# Nanobody substitutions against a VOC family protein

The target is a VOC family protein from Clostridia.

Target sequence: MPNFIRGIAHTAYVVSDMKAALEFYEGALGFEKAFELSDDRGNPWIVYLGVGDDQFIELFYSAPGSEKAKGQIGANHLCLLTDNIEAAARHLRDGGYPLDAEISRGKDGNLQCWTHDPDGNRIEIMQLGEDSLQMKFIKSKKS

Starting nanobody, numbered sequentially along the chain: EVQLVESGGGVVQPGGSLRLSCVASRITDGIGSMAWYRQTPGNQRDWLATIYRTGITNYADSVKGRFTVSRDNAKNTVYLQMNSLRPEDTALYYCRDLVKGYWGQGTLVTVSS

In silico complex, binder last:
Amino acid sequence: MPNFIRGIAHTAYVVSDMKAALEFYEGALGFEKAFELSDDRGNPWIVYLGVGDDQFIELFYSAPGSEKAKGQIGANHLCLLTDNIEAAARHLRDGGYPLDAEISRGKDGNLQCWTHDPDGNRIEIMQLGEDSLQMKFIKSKKS
Amino acid sequence: EVQLVESGGGVVQPGGSLRLSCVASRITDGIGSMAWYRQTPGNQRDWLATIYRTGITNYADSVKGRFTVSRDNAKNTVYLQMNSLRPEDTALYYCRDLVKGYWGQGTLVTVSS
């Protein structure tokens, strides 16, 4: 077993406004603030949000005057897994966070819907399809 | 404790424009993410637009390209600019604070020839 990597531990964003980011990720999506880190000068630096058992989203404070990167090359989106996409979509709509794209089945066979965070980062909400290409791969690893 | 007051409703002909305002009072940390809804008699409130605290926006397909939401954080105010109004836009318009879920009392828009 030469593979020393067993998973993705976290993803990270530099946010323009931490209060706005927490309103979305903690308030609308229901993630829990795990802890915060300060920099070497004692200034606020990183907020960690727990996702599931052992994964995290890291939110970094931005420097004043920072701008979001432009262009098509780079990170495309964050995908968040749900066991019930209908409930997740309803929760977002009921909270006033409507979807950029309603629930549909992708070419991989999974169900997906889309939103965006307060900085315009694309967020996919996905439910694994029973016969999806991703599920077939996952099942092939267990047998 | 947040109070939201909408204004700017009225009667307008098809193709006309109106700008709605939503002023928030009793605010401790400035207004958060806000949304506009509308309601016709006997129906549930329909979502129209959301504006994040950051100014990023999202719109319902039925109003995309015709309505624009904006905010003035110094005045604790959110606006809805409505252009190319149609008779089906006739409704009571509400703003909503998404952080705590408070609603305004609504302002009436009537689009009729």

All structures and binding effects here are computed estimates, untested by experiment.

1. Do Y52R and T54V together enhance predicted affinity over the starting design, our first incumbent? No, it is greatly diminished. In the binder's CDR2, Tyr52 lies against target Phe24, Tyr97, His116, Asp117 and Pro118 and hydrogen-bonds to the His116 backbone, while Thr54 bonds to the backbone of target Pro118. The variant has no reliable pose, so its contacts are unknown. Losing an aromatic ring or the threonine hydroxyl could each be responsible.

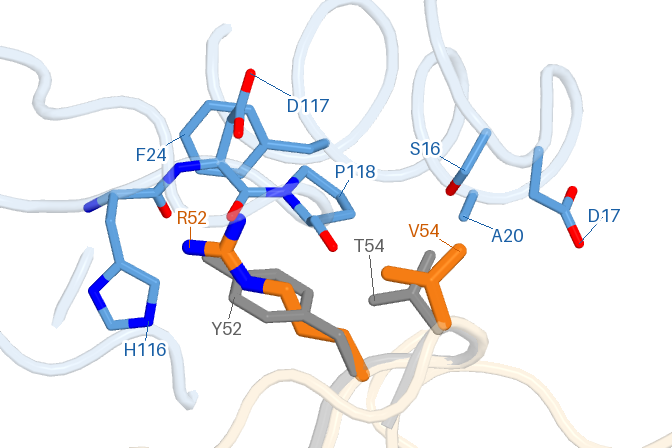
Y52R and T54V overlaid on the incumbent's pose near target Phe24, His116 and Pro118, with old side chains gray, new ones orange and target residues blue. Here and below, any dashes link polar atoms that lie close in one sampled model; a bond that most other predictions lack is treated as absent in the text.

2. With G32P and N58M, is predicted binding up, down or flat? Up, and this variant becomes the incumbent. In CDR1, Pro32 only grazes target Glu23, as glycine did, though it may stiffen the loop. In CDR2, Asn58 hydrogen-bonded to target Asp100 and the Pro98 backbone and rested on His116. Met58 gives up those bonds and packs against Pro98 and His116. Nonpolar contact may suit these rings, but either substitution could account for the gain.

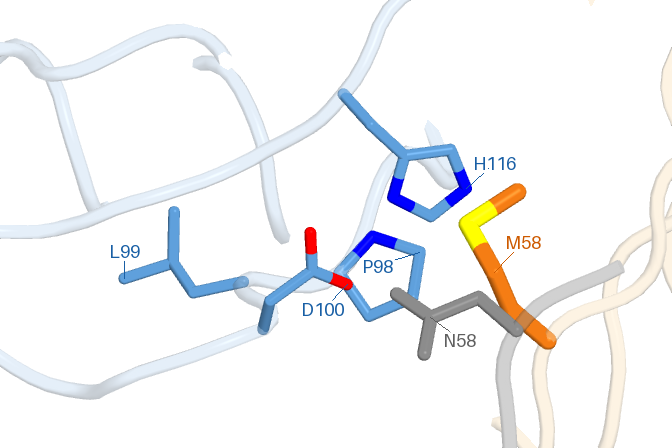
N58M beside target Pro98, Asp100 and His116.

3. Is modeled binding better after T50R and I56H, or not? It is much worse. In CDR2, Thr50 hydrogen-bonds to the backbone of target Gly96, and Ile56 leans on target Asp119. No dependable pose emerges for the variant. A long arginine may not fit where threonine sits so near the target's main chain, and histidine also changes the shape offered to Asp119.

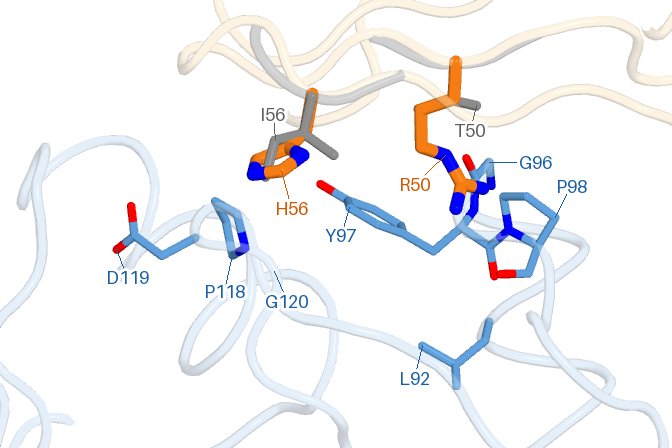
T50R and I56H overlaid on the incumbent's pose near target Gly96 and Asp119.

4. Do R53H and L98Y leave the binder better or worse at binding than the incumbent? Far worse, by prediction. Arg53 in CDR2 forms a salt bridge with target Glu23 and packs along Lys19 and Ala20, despite sharing the lysine's charge. Leu98 in CDR3 covers target Gly96 and Tyr97. The variant cannot be placed with confidence. Histidine, short and mostly neutral, probably cannot keep the bridge, and tyrosine may crowd the target loop.

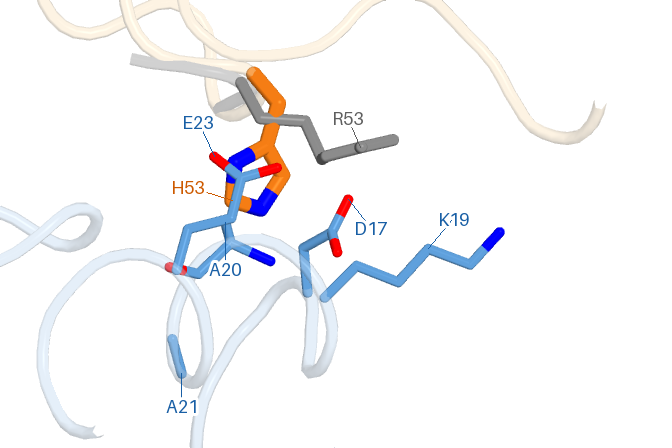
R53H overlaid on the incumbent's pose near target Lys19, Ala20 and Glu23.

5. Will S33Y and R96Q let the binder engage the target more strongly? No, far less strongly in the model. Ser33 in CDR1 hydrogen-bonds to target Glu23 through both backbone and side chain, and Arg96 in CDR3 bonds to the backbone of target Asp94. The new binding arrangement is uncertain. Tyrosine's hydroxyl likely lies too far out to replace serine's, while glutamine lacks arginine's reach.

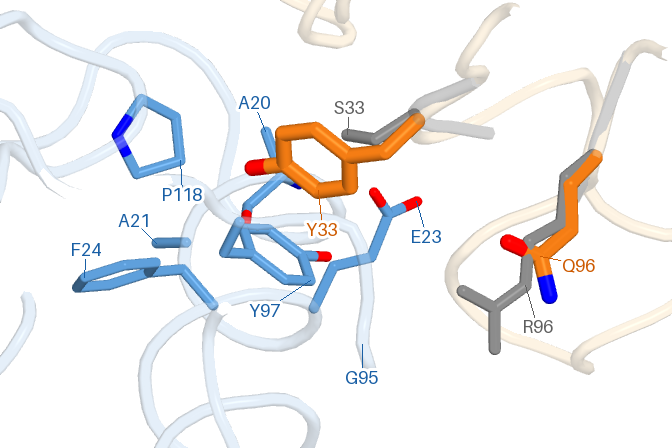
S33Y and R96Q overlaid on the incumbent's pose near target Glu23, Gly95 and Tyr97.

6. Does the variant with S33H and R96G show enhanced predicted affinity? No, it is sharply diminished. The same binder contacts with target Glu23 and Asp94 are at stake, and no trustworthy pose results. Histidine can donate a hydrogen bond, but its ring needs more room than serine. Glycine has no side chain to extend toward Asp94.

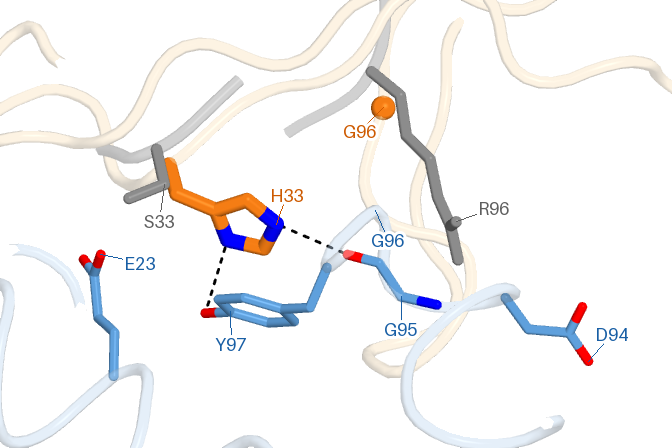
S33H and R96G with target Glu23, Asp94 and Tyr97.

7. Do Y52H and I56L send predicted binding up, down or leave it flat? Down, a long way. Histidine keeps a ring at binder position 52, but it may be too short both to cover target Phe24 and Tyr97 and to reach the His116 backbone. Leucine only moves the branch point of the side chain facing target Asp119. Without a credible pose, the two effects cannot be told apart.

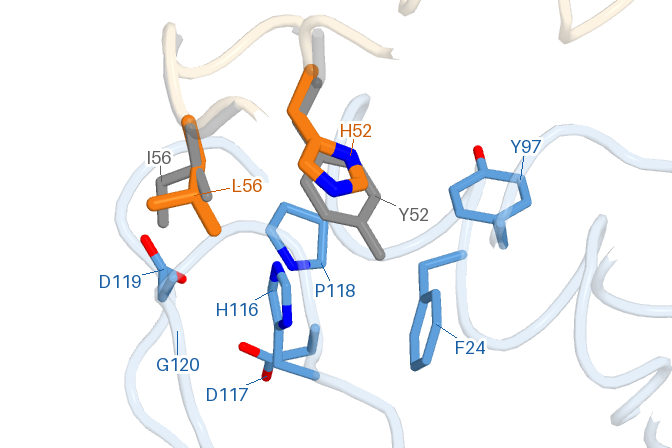
Y52H and I56L with target Phe24, Tyr97, His116 and Asp119.

8. Is binding expected to be better after D29N and S33K? No, much worse. Asp29 in CDR1 forms a salt bridge with target Lys19, which neutral asparagine cannot do. Lysine at binder position 33 might seem a good partner for target Glu23, yet the variant finds no convincing pose. It may overshoot a carboxylate that serine already reaches, or the lost bridge may be the larger cost.

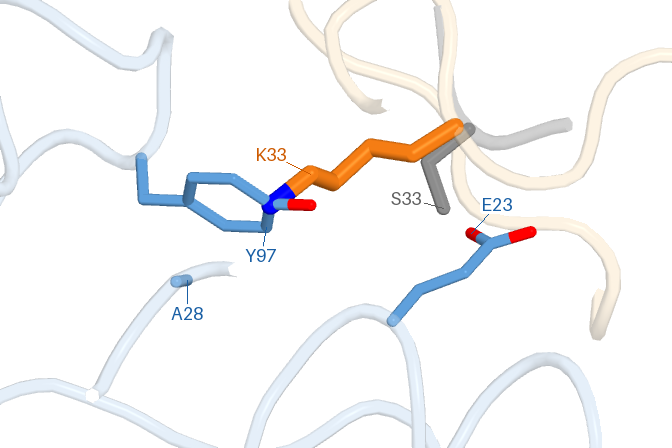
S33K overlaid on the incumbent's pose near target Glu23, Ala28 and Tyr97.

9. Is modeled binding better or worse with T50L and Y52Q? Far worse. Leucine lacks the hydroxyl that binder Thr50 can offer the target's Gly96 backbone. Glutamine can hydrogen-bond, but it cannot supply the broad face that binder Tyr52 presents to target Phe24, Tyr97 and Pro118. The pose is unresolved, so these explanations remain inferences.

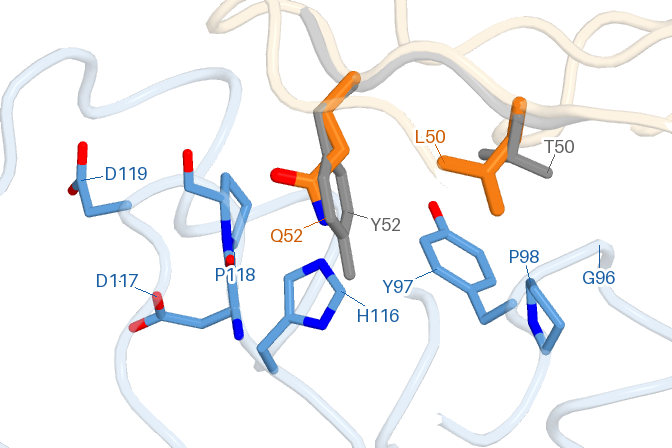
T50L and Y52Q overlaid on the incumbent's pose near target Gly96, Tyr97, His116 and Pro118.

10. Will T50Y and L98F make the binder hold the target more strongly? No, the predicted hold is far weaker. Binder Thr50 and Leu98 both meet target Gly96, and Leu98 also touches Tyr97. With aromatic rings at both positions, no reliable pose appears. Crowding is a plausible cause, consistent with the earlier trials that enlarged either side chain.

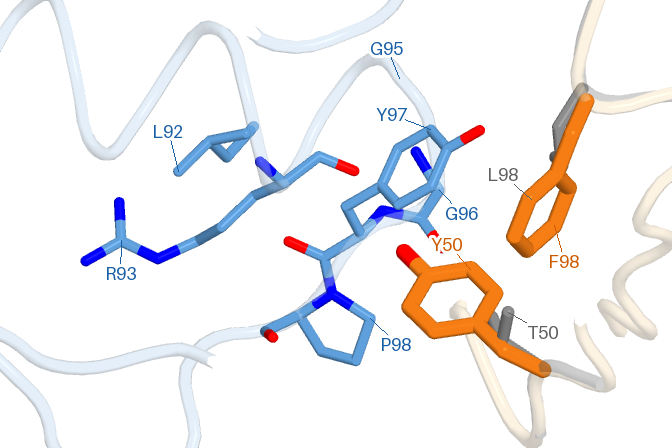
T50Y and L98F overlaid on the incumbent's pose near target Gly96, Tyr97 and Pro98.

11. Do Y52F and R96K enhance computed affinity over the incumbent? No, it is heavily diminished, and the pose becomes uncertain. Both substitutions are conservative, but each alters a group that likely bonds to the target's main chain. Phenylalanine drops the hydroxyl available to target His116, and lysine offers target Asp94 a shorter side chain with different bonding geometry. Keeping just the ring and the charge appears insufficient.

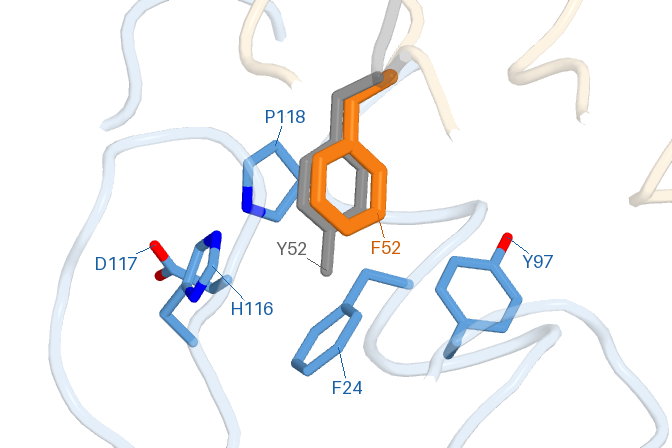
Y52F among target Phe24, Tyr97, His116, Asp117 and Pro118.

12. After T54S and R96T, is predicted binding up, down or flat? Steeply down. Binder Thr54 both packs against target Pro118 and bonds to its backbone, and serine keeps the hydroxyl but loses the methyl. Threonine at binder position 96 is probably too short to reach target Asp94. That looks the harsher change, though the variant gives no firm pose to check it against.

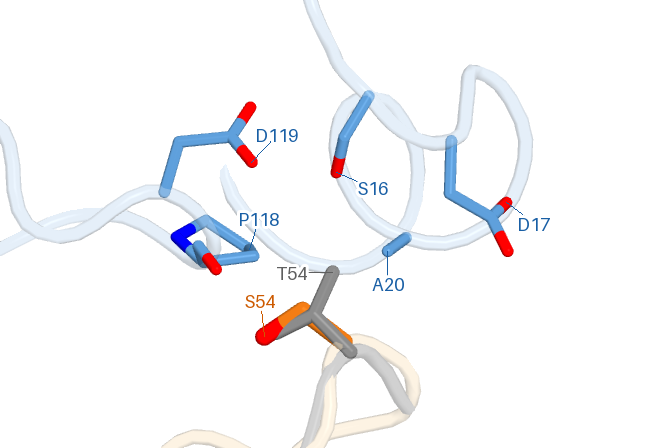
T54S overlaid on the incumbent's pose near target Ala20, Pro118 and Asp119.

13. Is modeled binding better after Y52G and R53A, or not? It is far worse. These substitutions strip neighboring CDR2 side chains, removing the ring that contacts target Phe24, Tyr97 and Pro118 and the charge that pairs with target Glu23. No dependable pose remains. Any relief from repulsion by target Lys19 seems too small to compensate.

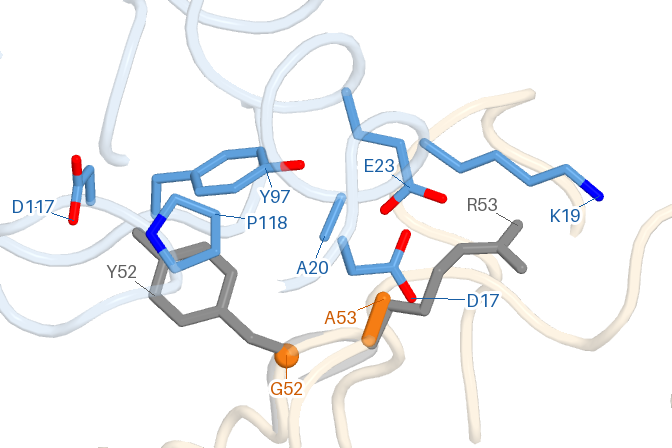
Y52G and R53A overlaid on the incumbent's pose near target Lys19, Glu23, Tyr97 and Pro118.

14. Do S33Q and T54S leave predicted binding better or worse? Much worse, with no clear placement on the target. Both binder positions can still hydrogen-bond in principle, but glutamine may be too long for serine's close approach to target Glu23. Serine at position 54 offers target Pro118 less surface, and since it has only been tried in pairs, its own cost is unknown.

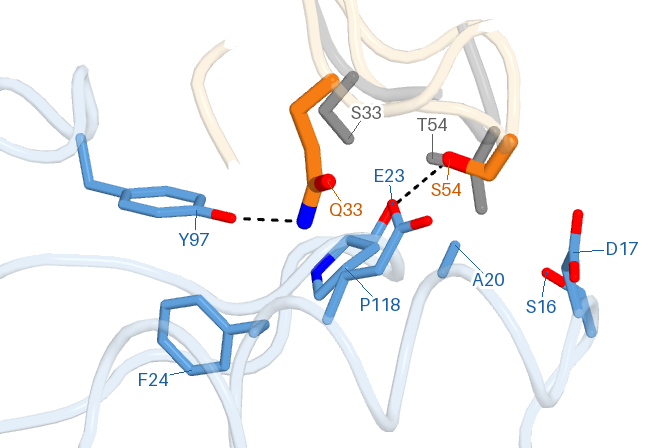
S33Q and T54S with target Ala20, Glu23 and Pro118.

15. Will S33T and K100R let the binder engage the target more strongly? Yes, more strongly by prediction, and this variant becomes the incumbent. Binder Thr33 keeps serine's backbone and side-chain bonds to target Glu23 and adds packing against target Tyr97, presumably through its extra methyl. At position 100 in CDR3, neither lysine nor arginine makes a lasting target contact. Threonine is therefore the likelier source of the gain, though no trial isolates it.

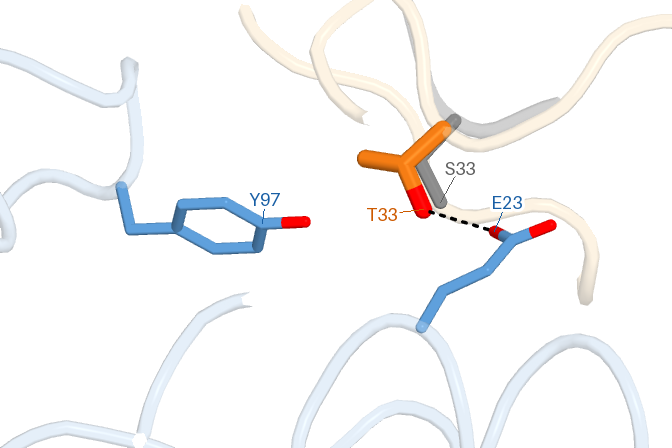
S33T beside target Glu23 and Tyr97.

16. Do T33R and R53V enhance predicted affinity over this incumbent? No, it is greatly diminished. The pair moves an arginine from binder position 53 to 33, both of which contact target Glu23, and no reliable pose results. Valine cannot form the salt bridge, and arginine may not fit where threonine meets Glu23 and Tyr97. The placement of the charge seems to matter.

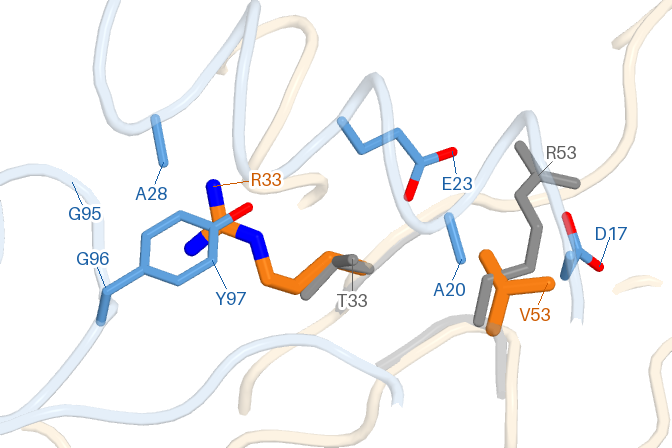
T33R and R53V overlaid on the incumbent's pose near target Ala20, Glu23 and Tyr97.

17. With P32V and R53H, is computed binding up, down or flat? Far down, and the pose is in doubt. Binder Pro32 only brushes target Glu23, so valine forfeits little direct contact, though it could loosen CDR1. R53H also appeared in trial 4 with a different partner and a similar result, which casts suspicion on losing the salt bridge to Glu23.

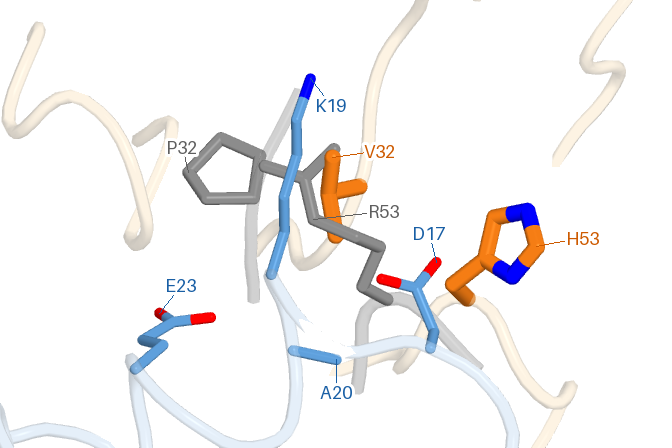
P32V and R53H with target Lys19, Ala20 and Glu23.

18. Is binding predicted to be better after R53K and M58R? No, far worse, with no convincing pose. Lysine keeps the charge at binder position 53, but may not reproduce arginine's reach and geometry toward target Glu23. Arginine at position 58 puts a charge where methionine packs against target Pro98 and His116. Nearby target Asp100 apparently does not make up for these changes.

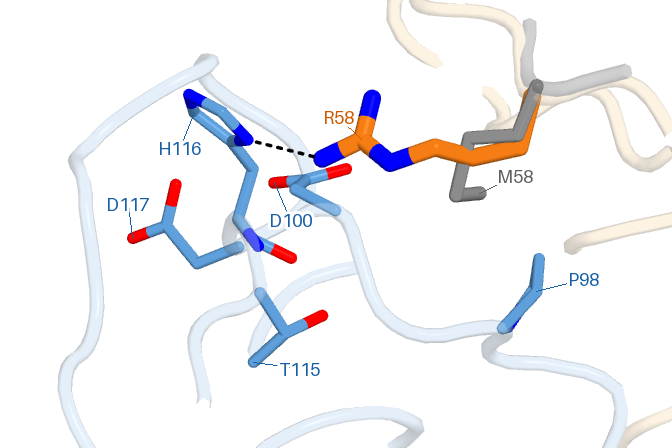
M58R near target Pro98, Asp100 and His116.

The best design is the incumbent from trial 15, carrying G32P, S33T, N58M and K100R. It is predicted to bind far better than the start, and its modeled interface is moderately confident.

Final sequence: EVQLVESGGGVVQPGGSLRLSCVASRITDGIPTMAWYRQTPGNQRDWLATIYRTGITMYADSVKGRFTVSRDNAKNTVYLQMNSLRPEDTALYYCRDLVRGYWGQGTLVTVSS

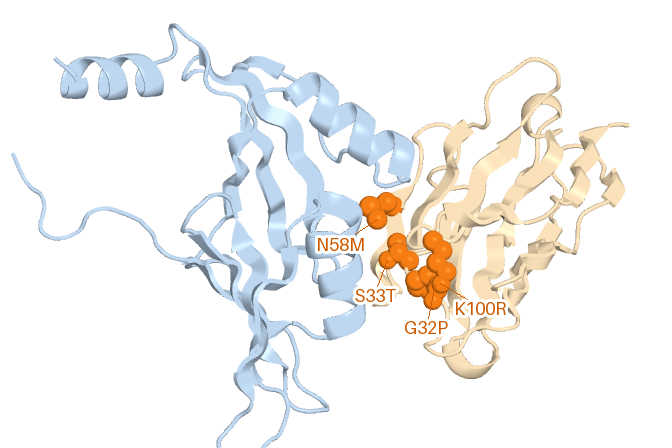
The final complex, with the target pale blue, the binder pale orange and side chains that differ from the start as orange spheres.

What does this target want from a binder? Every trial changed two residues, so preferences at single positions are inferences. Along the target's helix, the predictions favor binder Asp29 opposite Lys19, Arg53 paired with Glu23, and a small hydroxyl side chain at position 33, with threonine also reaching Tyr97. Binder Val99 packs against Glu23, and Pro32 sits at the edge of the contact.

Across the neighboring surface, they favor binder Tyr52, with both ring and hydroxyl, against target Phe24, Tyr97 and residues 116 to 118. Binder Thr50, Thr54 and Arg96 supply hydrogen bonds to the backbones of target Gly96, Pro118 and Asp94, respectively. Nonpolar binder residues complete the fit: Trp47 and Met58 on target Pro98, Ile56 on Asp119, and Leu98 on Gly96 and Tyr97.

The predictions argue against long or bulky side chains at binder positions 33 and 50, aromatic rings at 98, and replacing Tyr52, Arg53 or Arg96, even with close relatives. They favor keeping the salt bridges and these backbone hydrogen bonds while adding modest nonpolar contact beside them.